The target is macrophage migration inhibitory factor from a flowering plant (Mesangiospermae), and the sequence shown may be one domain of the protein. Its binding site is the exposed edge of a β-sheet, rich in hydrophobic side chains and flanked by helices and loops.

Target sequence: MPCLTLSTNVNLEGVDTSAVLAEATRVVADVIDKPQNVCLYVMVVLKGSVPICFGGTQQPAAYGELVSIGGLDPVTNKKISAGIATILSKNLSIPKSRFFLLFFDTKANPAQELAHCLHALHQE

Starting design, a 91-residue minibinder: GTVTIDADIDDGQIYVTVIARDDDGDDIAVLIITAPLLKPKYSADDVIDYVLDVLRAIRRRAGDSDPVIANIVDTLLDALDNADEITVTIN

Predicted starting complex, target first:
Amino acid sequence: MPCLTLSTNVNLEGVDTSAVLAEATRVVADVIDKPQNVCLYVMVVLKGSVPICFGGTQQPAAYGELVSIGGLDPVTNKKISAGIATILSKNLSIPKSRFFLLFFDTKANPAQELAHCLHALHQE
Amino acid sequence: GTVTIDADIDDGQIYVTVIARDDDGDDIAVLIITAPLLKPKYSADDVIDYVLDVLRAIRRRAGDSDPVIANIVDTLLDALDNADEITVTIN
Repeated sequence: MPCLTLSTNVNLEGVDTSAVLAEATRVVADVIDKPQNVCLYVMVVLKGSVPICFGGTQQPAAYGELVSIGGLDPVTNKKISAGIATILSKNLSIPKSRFFLLFFDTKANPAQELAHCLHALHQE
Repeated sequence: GTVTIDADIDDGQIYVTVIARDDDGDDIAVLIITAPLLKPKYSADDVIDYVLDVLRAIRRRAGDSDPVIANIVDTLLDALDNADEITVTIN
């Protein structure tokens, strides 16, 4: 189950977060080759108003983590990064130059993917 | 064990793939970084330093609150510190 966590210093008040979550789910689902209805197996967590300093400034920025069992390769990762950056730019006015995305492949330890997704969900 | 680091610079972004492998050649930790370029050119040492800086920052953020991320990061940091070979490719 791929789990994308997006954290931003932008306040989400007034943002169509349902649209952001749906678009992000589709980007991950379209790129990660899974045998089923991939949208049902993708989790996206969006966190706003998180204090972030990037490059010495607190201007709008975002940090993302994608944890997946396989399906992560240079072509896949570029597509996901570009798609998420576009969503964040469009919906949150976050410059693409201020978005940082990490991918963690749990292929060596697949039980950790579920534990991470549950932890991300409860980290409120 | 070994560590391979592949850096690909494209369209103002840097894509870094870090793979740690055990003595049997099995992957034990994988991190992929996608980030804006911070400088126009990177040496092999620049890429290693960048990877270390990222790992240390993630480790501080994760603390005790995300043990899965902390474990992957600790595995990569240990691998980079103890690797028999670190291979860096910049495209």

The binder's third strand pairs with the sheet edge through backbone hydrogen bonds to target L101, F103 and D105. Its two helices cover the region around target L102 and F104, while its first two strands approach target K78.

Each step compares a variant with the parent, the best design so far. All structures and changes in binding are computed predictions, and none has been checked by experiment. Mutations always refer to the binder.

## Step 1: R61→M

R61, in the binder's first helix, rests against target Y63 and forms a salt bridge with target E65. With methionine here, predicted binding is unchanged, and the parent stays. M61 keeps the Y63 contact but cannot pair with E65, which suggests that the salt bridge adds little.

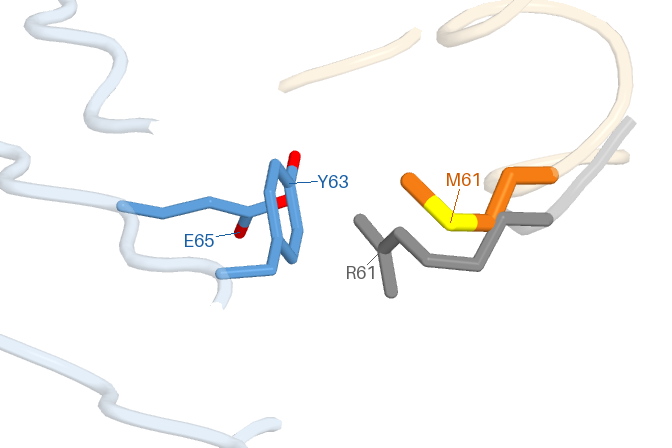
R61→M beside target Y63 and E65, with the old side chain in gray, the new one in orange and target residues in blue. Only one of the repeated predictions is pictured each time, with dashes for its possible hydrogen bonds; the text counts only contacts that most of the models share.

## Step 2: I69→V

In the second helix, binder I69 touches target F104 and H116. Shortening it is predicted to be neutral, and the mutation is not kept. Valine loses H116 but still reaches F104, perhaps the more important partner.

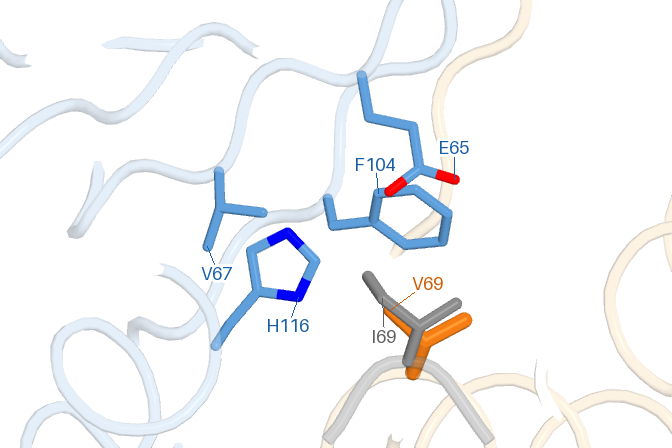
I69→V among target E65, V67, F104 and H116.

## Step 3: L31→M

Binder L31 projects from the pairing strand onto target L102 and F104. Predicted binding is improved, and this variant becomes the parent. M31 retains only F104, so added contact does not explain the gain. A flexible, unbranched hydrophobic chain may simply fit with less strain.

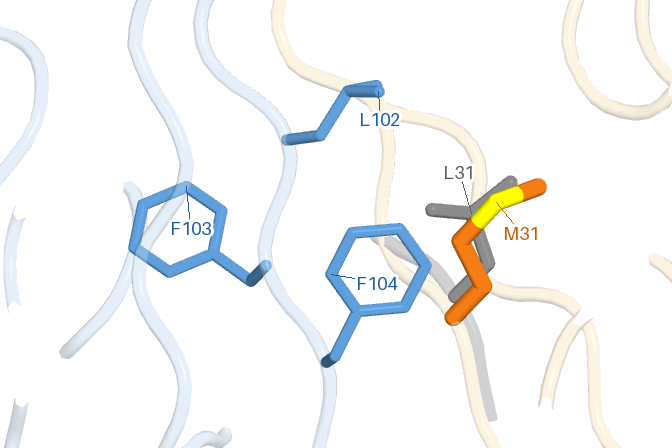
L31→M next to target L102, F103 and F104.

## Step 4: D27→L + T34→I + I72→D

Binder D27, in a loop, grazes target A108. T34, on the pairing strand, contacts target S81 and F103 and hydrogen-bonds to the L101 backbone, while I72, in the second helix, lies against target F104. The combination is predicted to be severely damaging and is dropped. No reliable pose emerges. Placing a charge against F104 is a plausible cause, although the mutations cannot be judged separately.

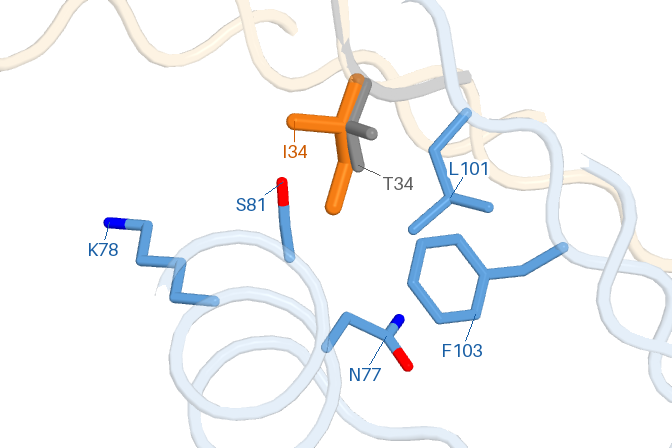
T34→I with target N77, S81, L101 and F103.

## Step 5: M31→R

The parent's M31 sits against target F104. Arginine greatly reduces predicted binding, so methionine stays. The complex cannot be modelled with confidence, probably because this hydrophobic environment offers a charged group nothing to replace the water it gives up.

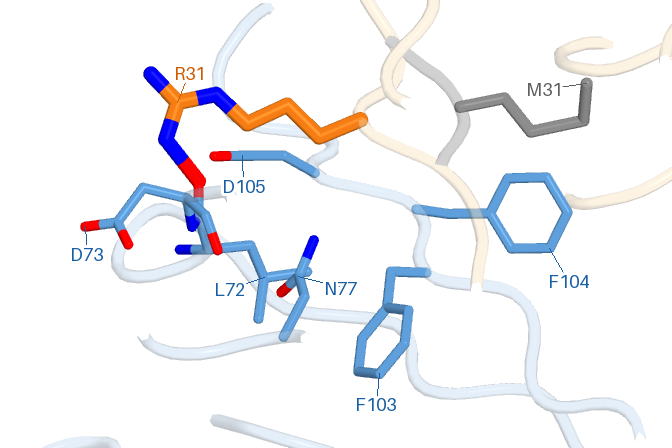
M31→R near target N77, F103, F104 and D105.

## Step 6: Y15→L + I33→K + D66→T

Binder Y15, on the second strand, leans on target K78, and I33, on the pairing strand, covers target F100 and L102. The loop residue D66 hydrogen-bonds to target H116 and lies near the like-charged E65. Predicted binding is sharply reduced, and the parent is retained. The variant's placement is uncertain. Lysine in a hydrophobic patch is the likeliest culprit, but either other mutation could contribute.

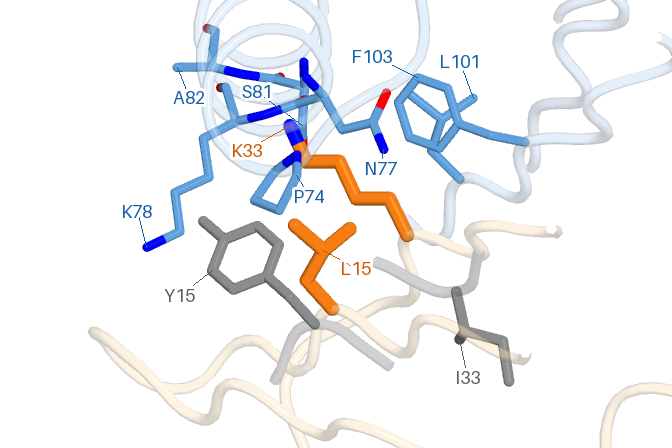
I33→K and Y15→L, overlaid on the parent's pose, with target N77, K78, S81, L101 and F103.

## Step 7: D27→F + I33→V + P36→A

Binder D27 is at the fringe of target A108, I33 meets target F100 and L102, and P36 ends the pairing strand against target F54 and S97. Together these mutations are predicted to be strongly deleterious, and none is kept. There is no dependable model of the new contacts. Trimming two side chains may loosen the strand's packing, though an effect of F27 cannot be excluded.

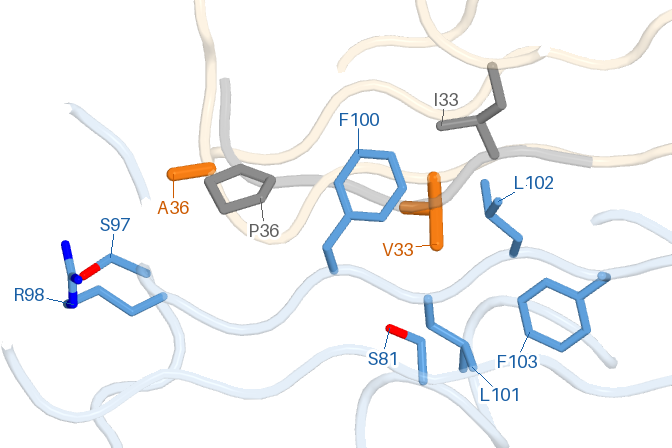
I33→V and P36→A, superimposed on the parent's pose, with target S97, F100 and L102.

## Step 8: V73→F

V73, in the binder's second helix, only brushes target F104. Phenylalanine brings a large reduction in predicted binding and is discarded. No convincing complex is found. The ring may be too big for the space, displacing the helix that covers F104.

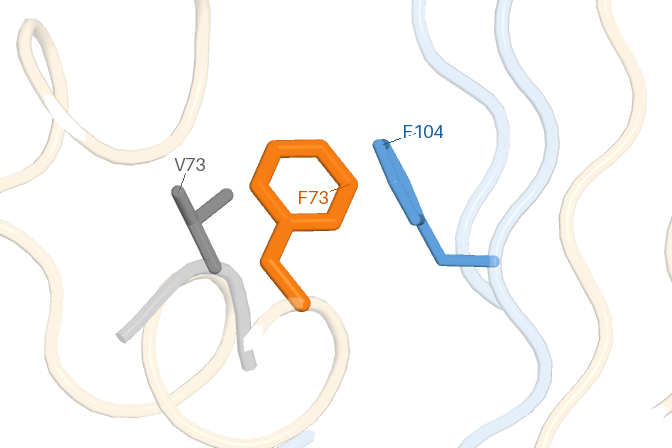
V73→F beside target F104.

## Step 9: I32→Y

Binder I32 points from the other face of the pairing strand toward target L72, N77 and F103, and its backbone hydrogen-bonds to that of F103. Tyrosine is predicted to be advantageous and joins M31 in the parent. It keeps these contacts, extends to target D73 and P74, and hydrogen-bonds to the L72 backbone. Binder T34 meanwhile loses its F103 contact and its side-chain bond to L101. The ring's broader coverage of the target loop probably outweighs those losses.

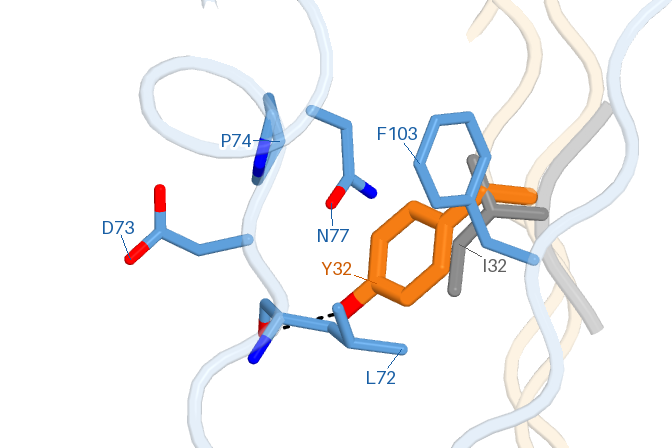
I32→Y with target L72, D73, P74, N77 and F103.

## Step 10: T34→W

Binder T34 now touches and hydrogen-bonds to target S81, while its backbone pairs with L101. Tryptophan is predicted to be tolerated, without a gain, so the parent stands. W34 keeps the backbone pairing and contacts target S81 and F99, but loses the S81 hydrogen bond. Binder Y15 gains contacts with target P74 and N77 as Y32 releases D73 and P74, and these shifts may cancel.

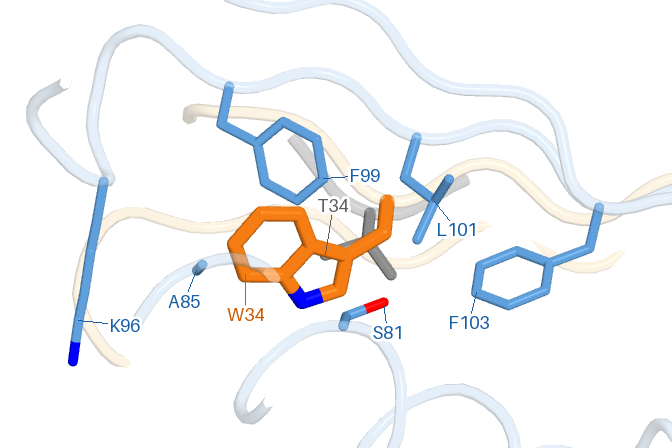
T34→W among target S81, F99, L101 and F103.

## Step 11: T17→V

On the second strand, binder T17 makes glancing contact with target P74. Predicted binding is unchanged, and threonine remains. The similarly sized valine is just as marginal to the interface, which may explain the result. Binder V30 loses its packing and backbone bond with target D105 at no evident cost.

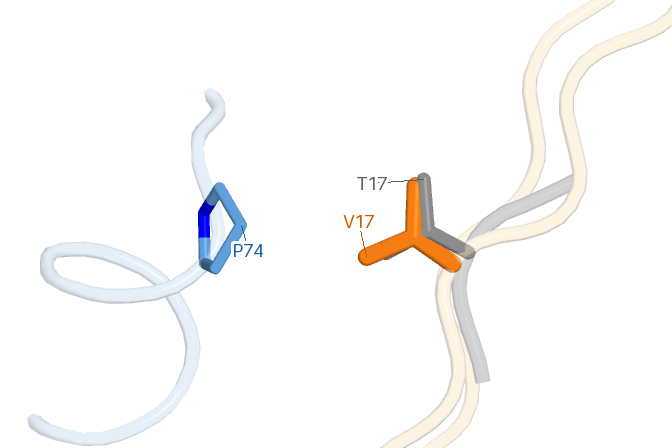
T17→V near target P74.

## Step 12: Q13→I

Binder Q13, also on the second strand, just reaches target K96. Isoleucine is predicted to be deleterious and is not adopted. It touches K96 just as lightly, so the contacts leave the loss unexplained.

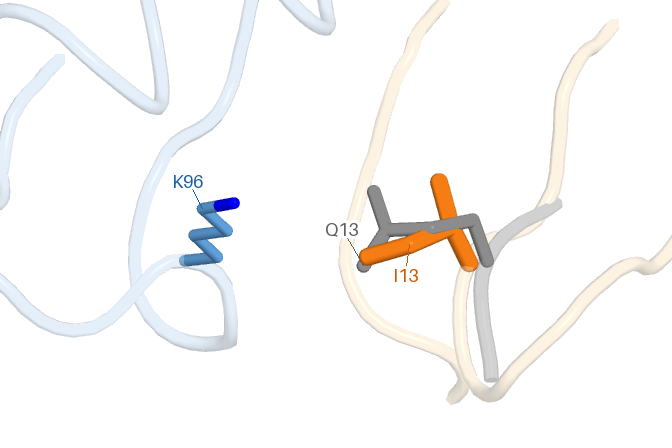
Q13→I near target K96.

## Step 13: I28→F

I28 sits early in the binder's pairing strand, skimming target A108. Predicted binding is reduced, leaving the parent in place. F28 finds no lasting target contact, and binder V30 stops packing against D105. The larger ring may disturb this end of the strand while giving nothing back.

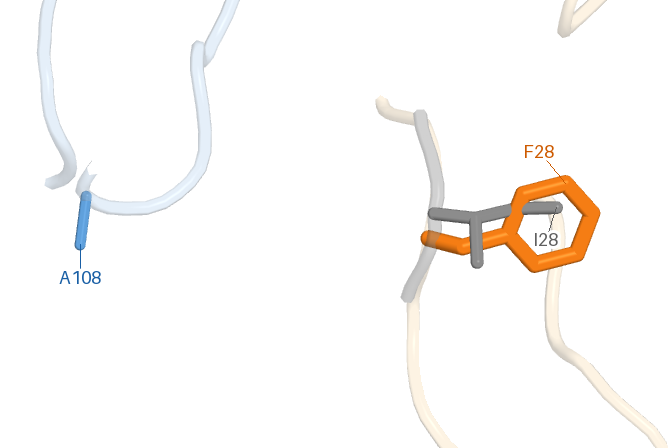
I28→F beside target A108.

## Step 14: Y15→Q

Binder Y15 lies along target K78. Replacing it with glutamine is predicted to be damaging, so tyrosine is kept. Q15 only grazes target P74, N77 and K78, and binder T34 loses its S81 hydrogen bond. A flat ring likely supports the lysine's hydrocarbon stem better than a flexible amide does.

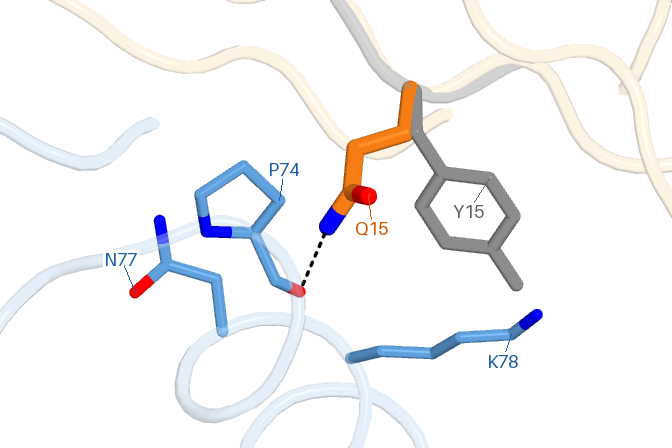
Y15→Q with target P74, N77 and K78.

## Step 15: D11→S + A35→Q + I72→F

Binder D11 is in a loop without stable target contact, A35 on the pairing strand touches target F100, and I72 meets target F104. Predicted binding is greatly reduced, and the variant is set aside. Its pose cannot be trusted. Larger side chains at 35 and 72 could crowd the two target rings, but no single mutation can be blamed.

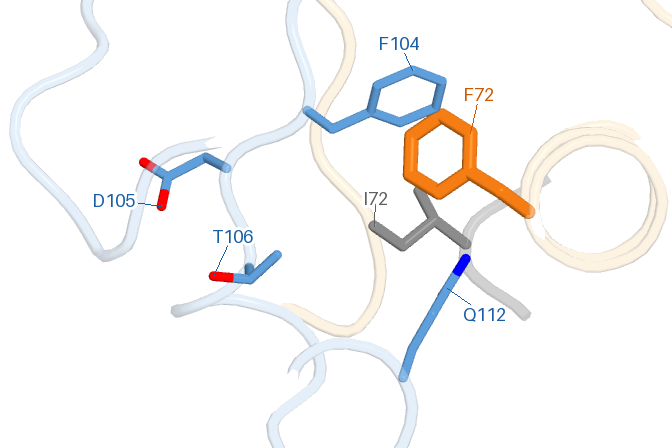
I72→F among target F104, D105, T106 and Q112.

## Step 16: Y32→W

Binder Y32 spans target L72, D73, P74, N77 and F103 and hydrogen-bonds to the L72 backbone. The exchange is predicted to be neutral, and tyrosine stays. W32 gives up that bond, D73 and P74, but reaches target D105, which binder V30 releases. This suggests that a large aromatic surface matters more here than the hydroxyl.

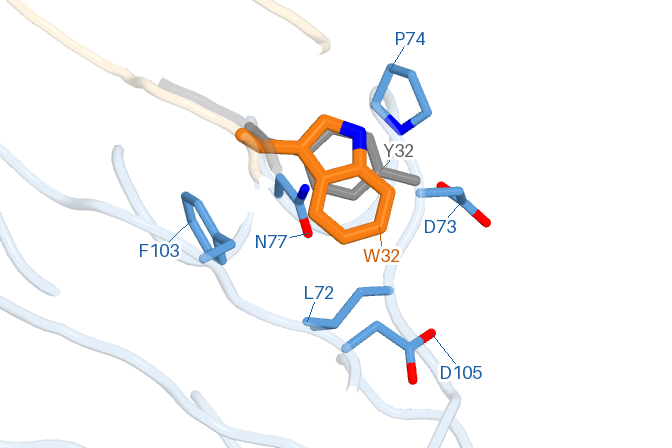
Y32→W with target L72, D73, P74, N77, F103 and D105.

## Step 17: I58→T

In the parent, I58 of the first helix contacts target Y63 and L102. Predicted binding is greatly improved, and T58 is carried forward. Threonine touches only L102, and binder T34 loses its S81 hydrogen bond, so the contacts do not account for the gain. One possibility is that a smaller side chain lets the helix settle more comfortably.

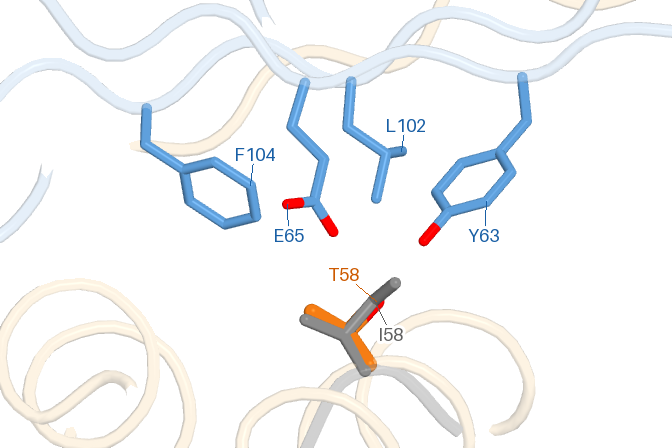
I58→T among target Y63, E65, L102 and F104.

## Step 18: T34→A + Y42→D + N71→D

Binder T34 contacts target S81 and pairs with the L101 backbone. Y42, in a loop, has no persistent target partner, and N71, in the second helix, lightly touches target N109 and Q112. The set is predicted to be beneficial and is kept. A34 preserves the backbone bond and trades S81 for F103, while binder P36 gains target F99. D42 still has no steady contact, and D71 brushes Q112. Alanine may let the strand sit closer, but the added negative charges could also contribute.

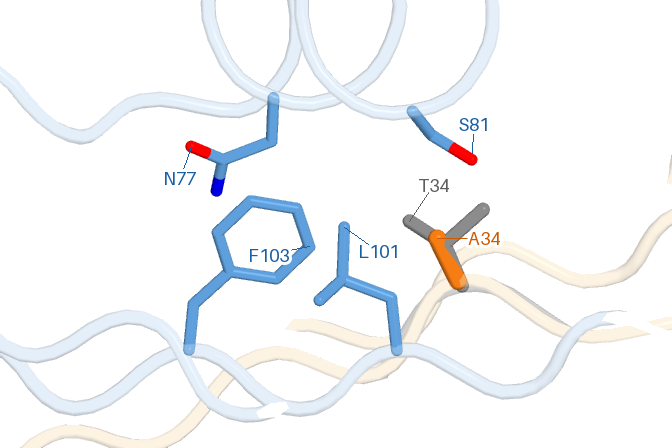
T34→A with target N77, S81, L101 and F103.

## What the target favors

The best design of the series carries L31→M + I32→Y + T34→A + Y42→D + I58→T + N71→D. Its predicted binding is greatly improved over the start, and its interface is modelled with confidence.

Final sequence: GTVTIDADIDDGQIYVTVIARDDDGDDIAVMYIAAPLLKPKDSADDVIDYVLDVLRATRRRAGDSDPVIADIVDTLLDALDNADEITVTIN

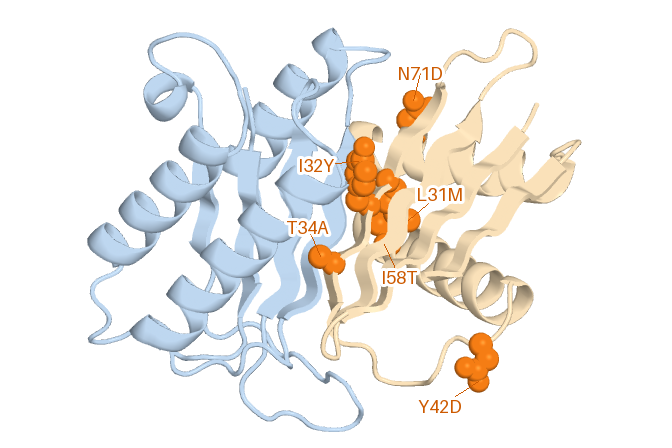
The whole final complex, with the target in pale blue, the binder in pale orange and side chains that differ from the start as orange spheres.

The predictions favor a binder strand that pairs with the backbone of target L101 and F103 and carries well-fitted, uncharged side chains. On one face, methionine at binder position 31 meets target F104, while binder I33, A35 and P36 cover the patch formed by target F100, L102 and F54. On the other, position 32 favors a large aromatic residue. Position 34 is permissive, accepting threonine, tryptophan or, alongside other mutations, alanine.

Around that strand, the models prefer threonine to isoleucine at binder position 58, beside target L102, and tyrosine to glutamine at 15, against target K78. The best design keeps aliphatic residues at 69, 72 and 73 around target F104, whereas the salt bridge from binder R61 appears dispensable.

The predictions argue against arginine at binder position 31, phenylalanine at 28 or 73, and isoleucine at 13. Charge at 33 or 72, smaller residues at 33 and 36, and extra bulk at 35 or 72 also look risky, although that evidence comes only from combined mutations.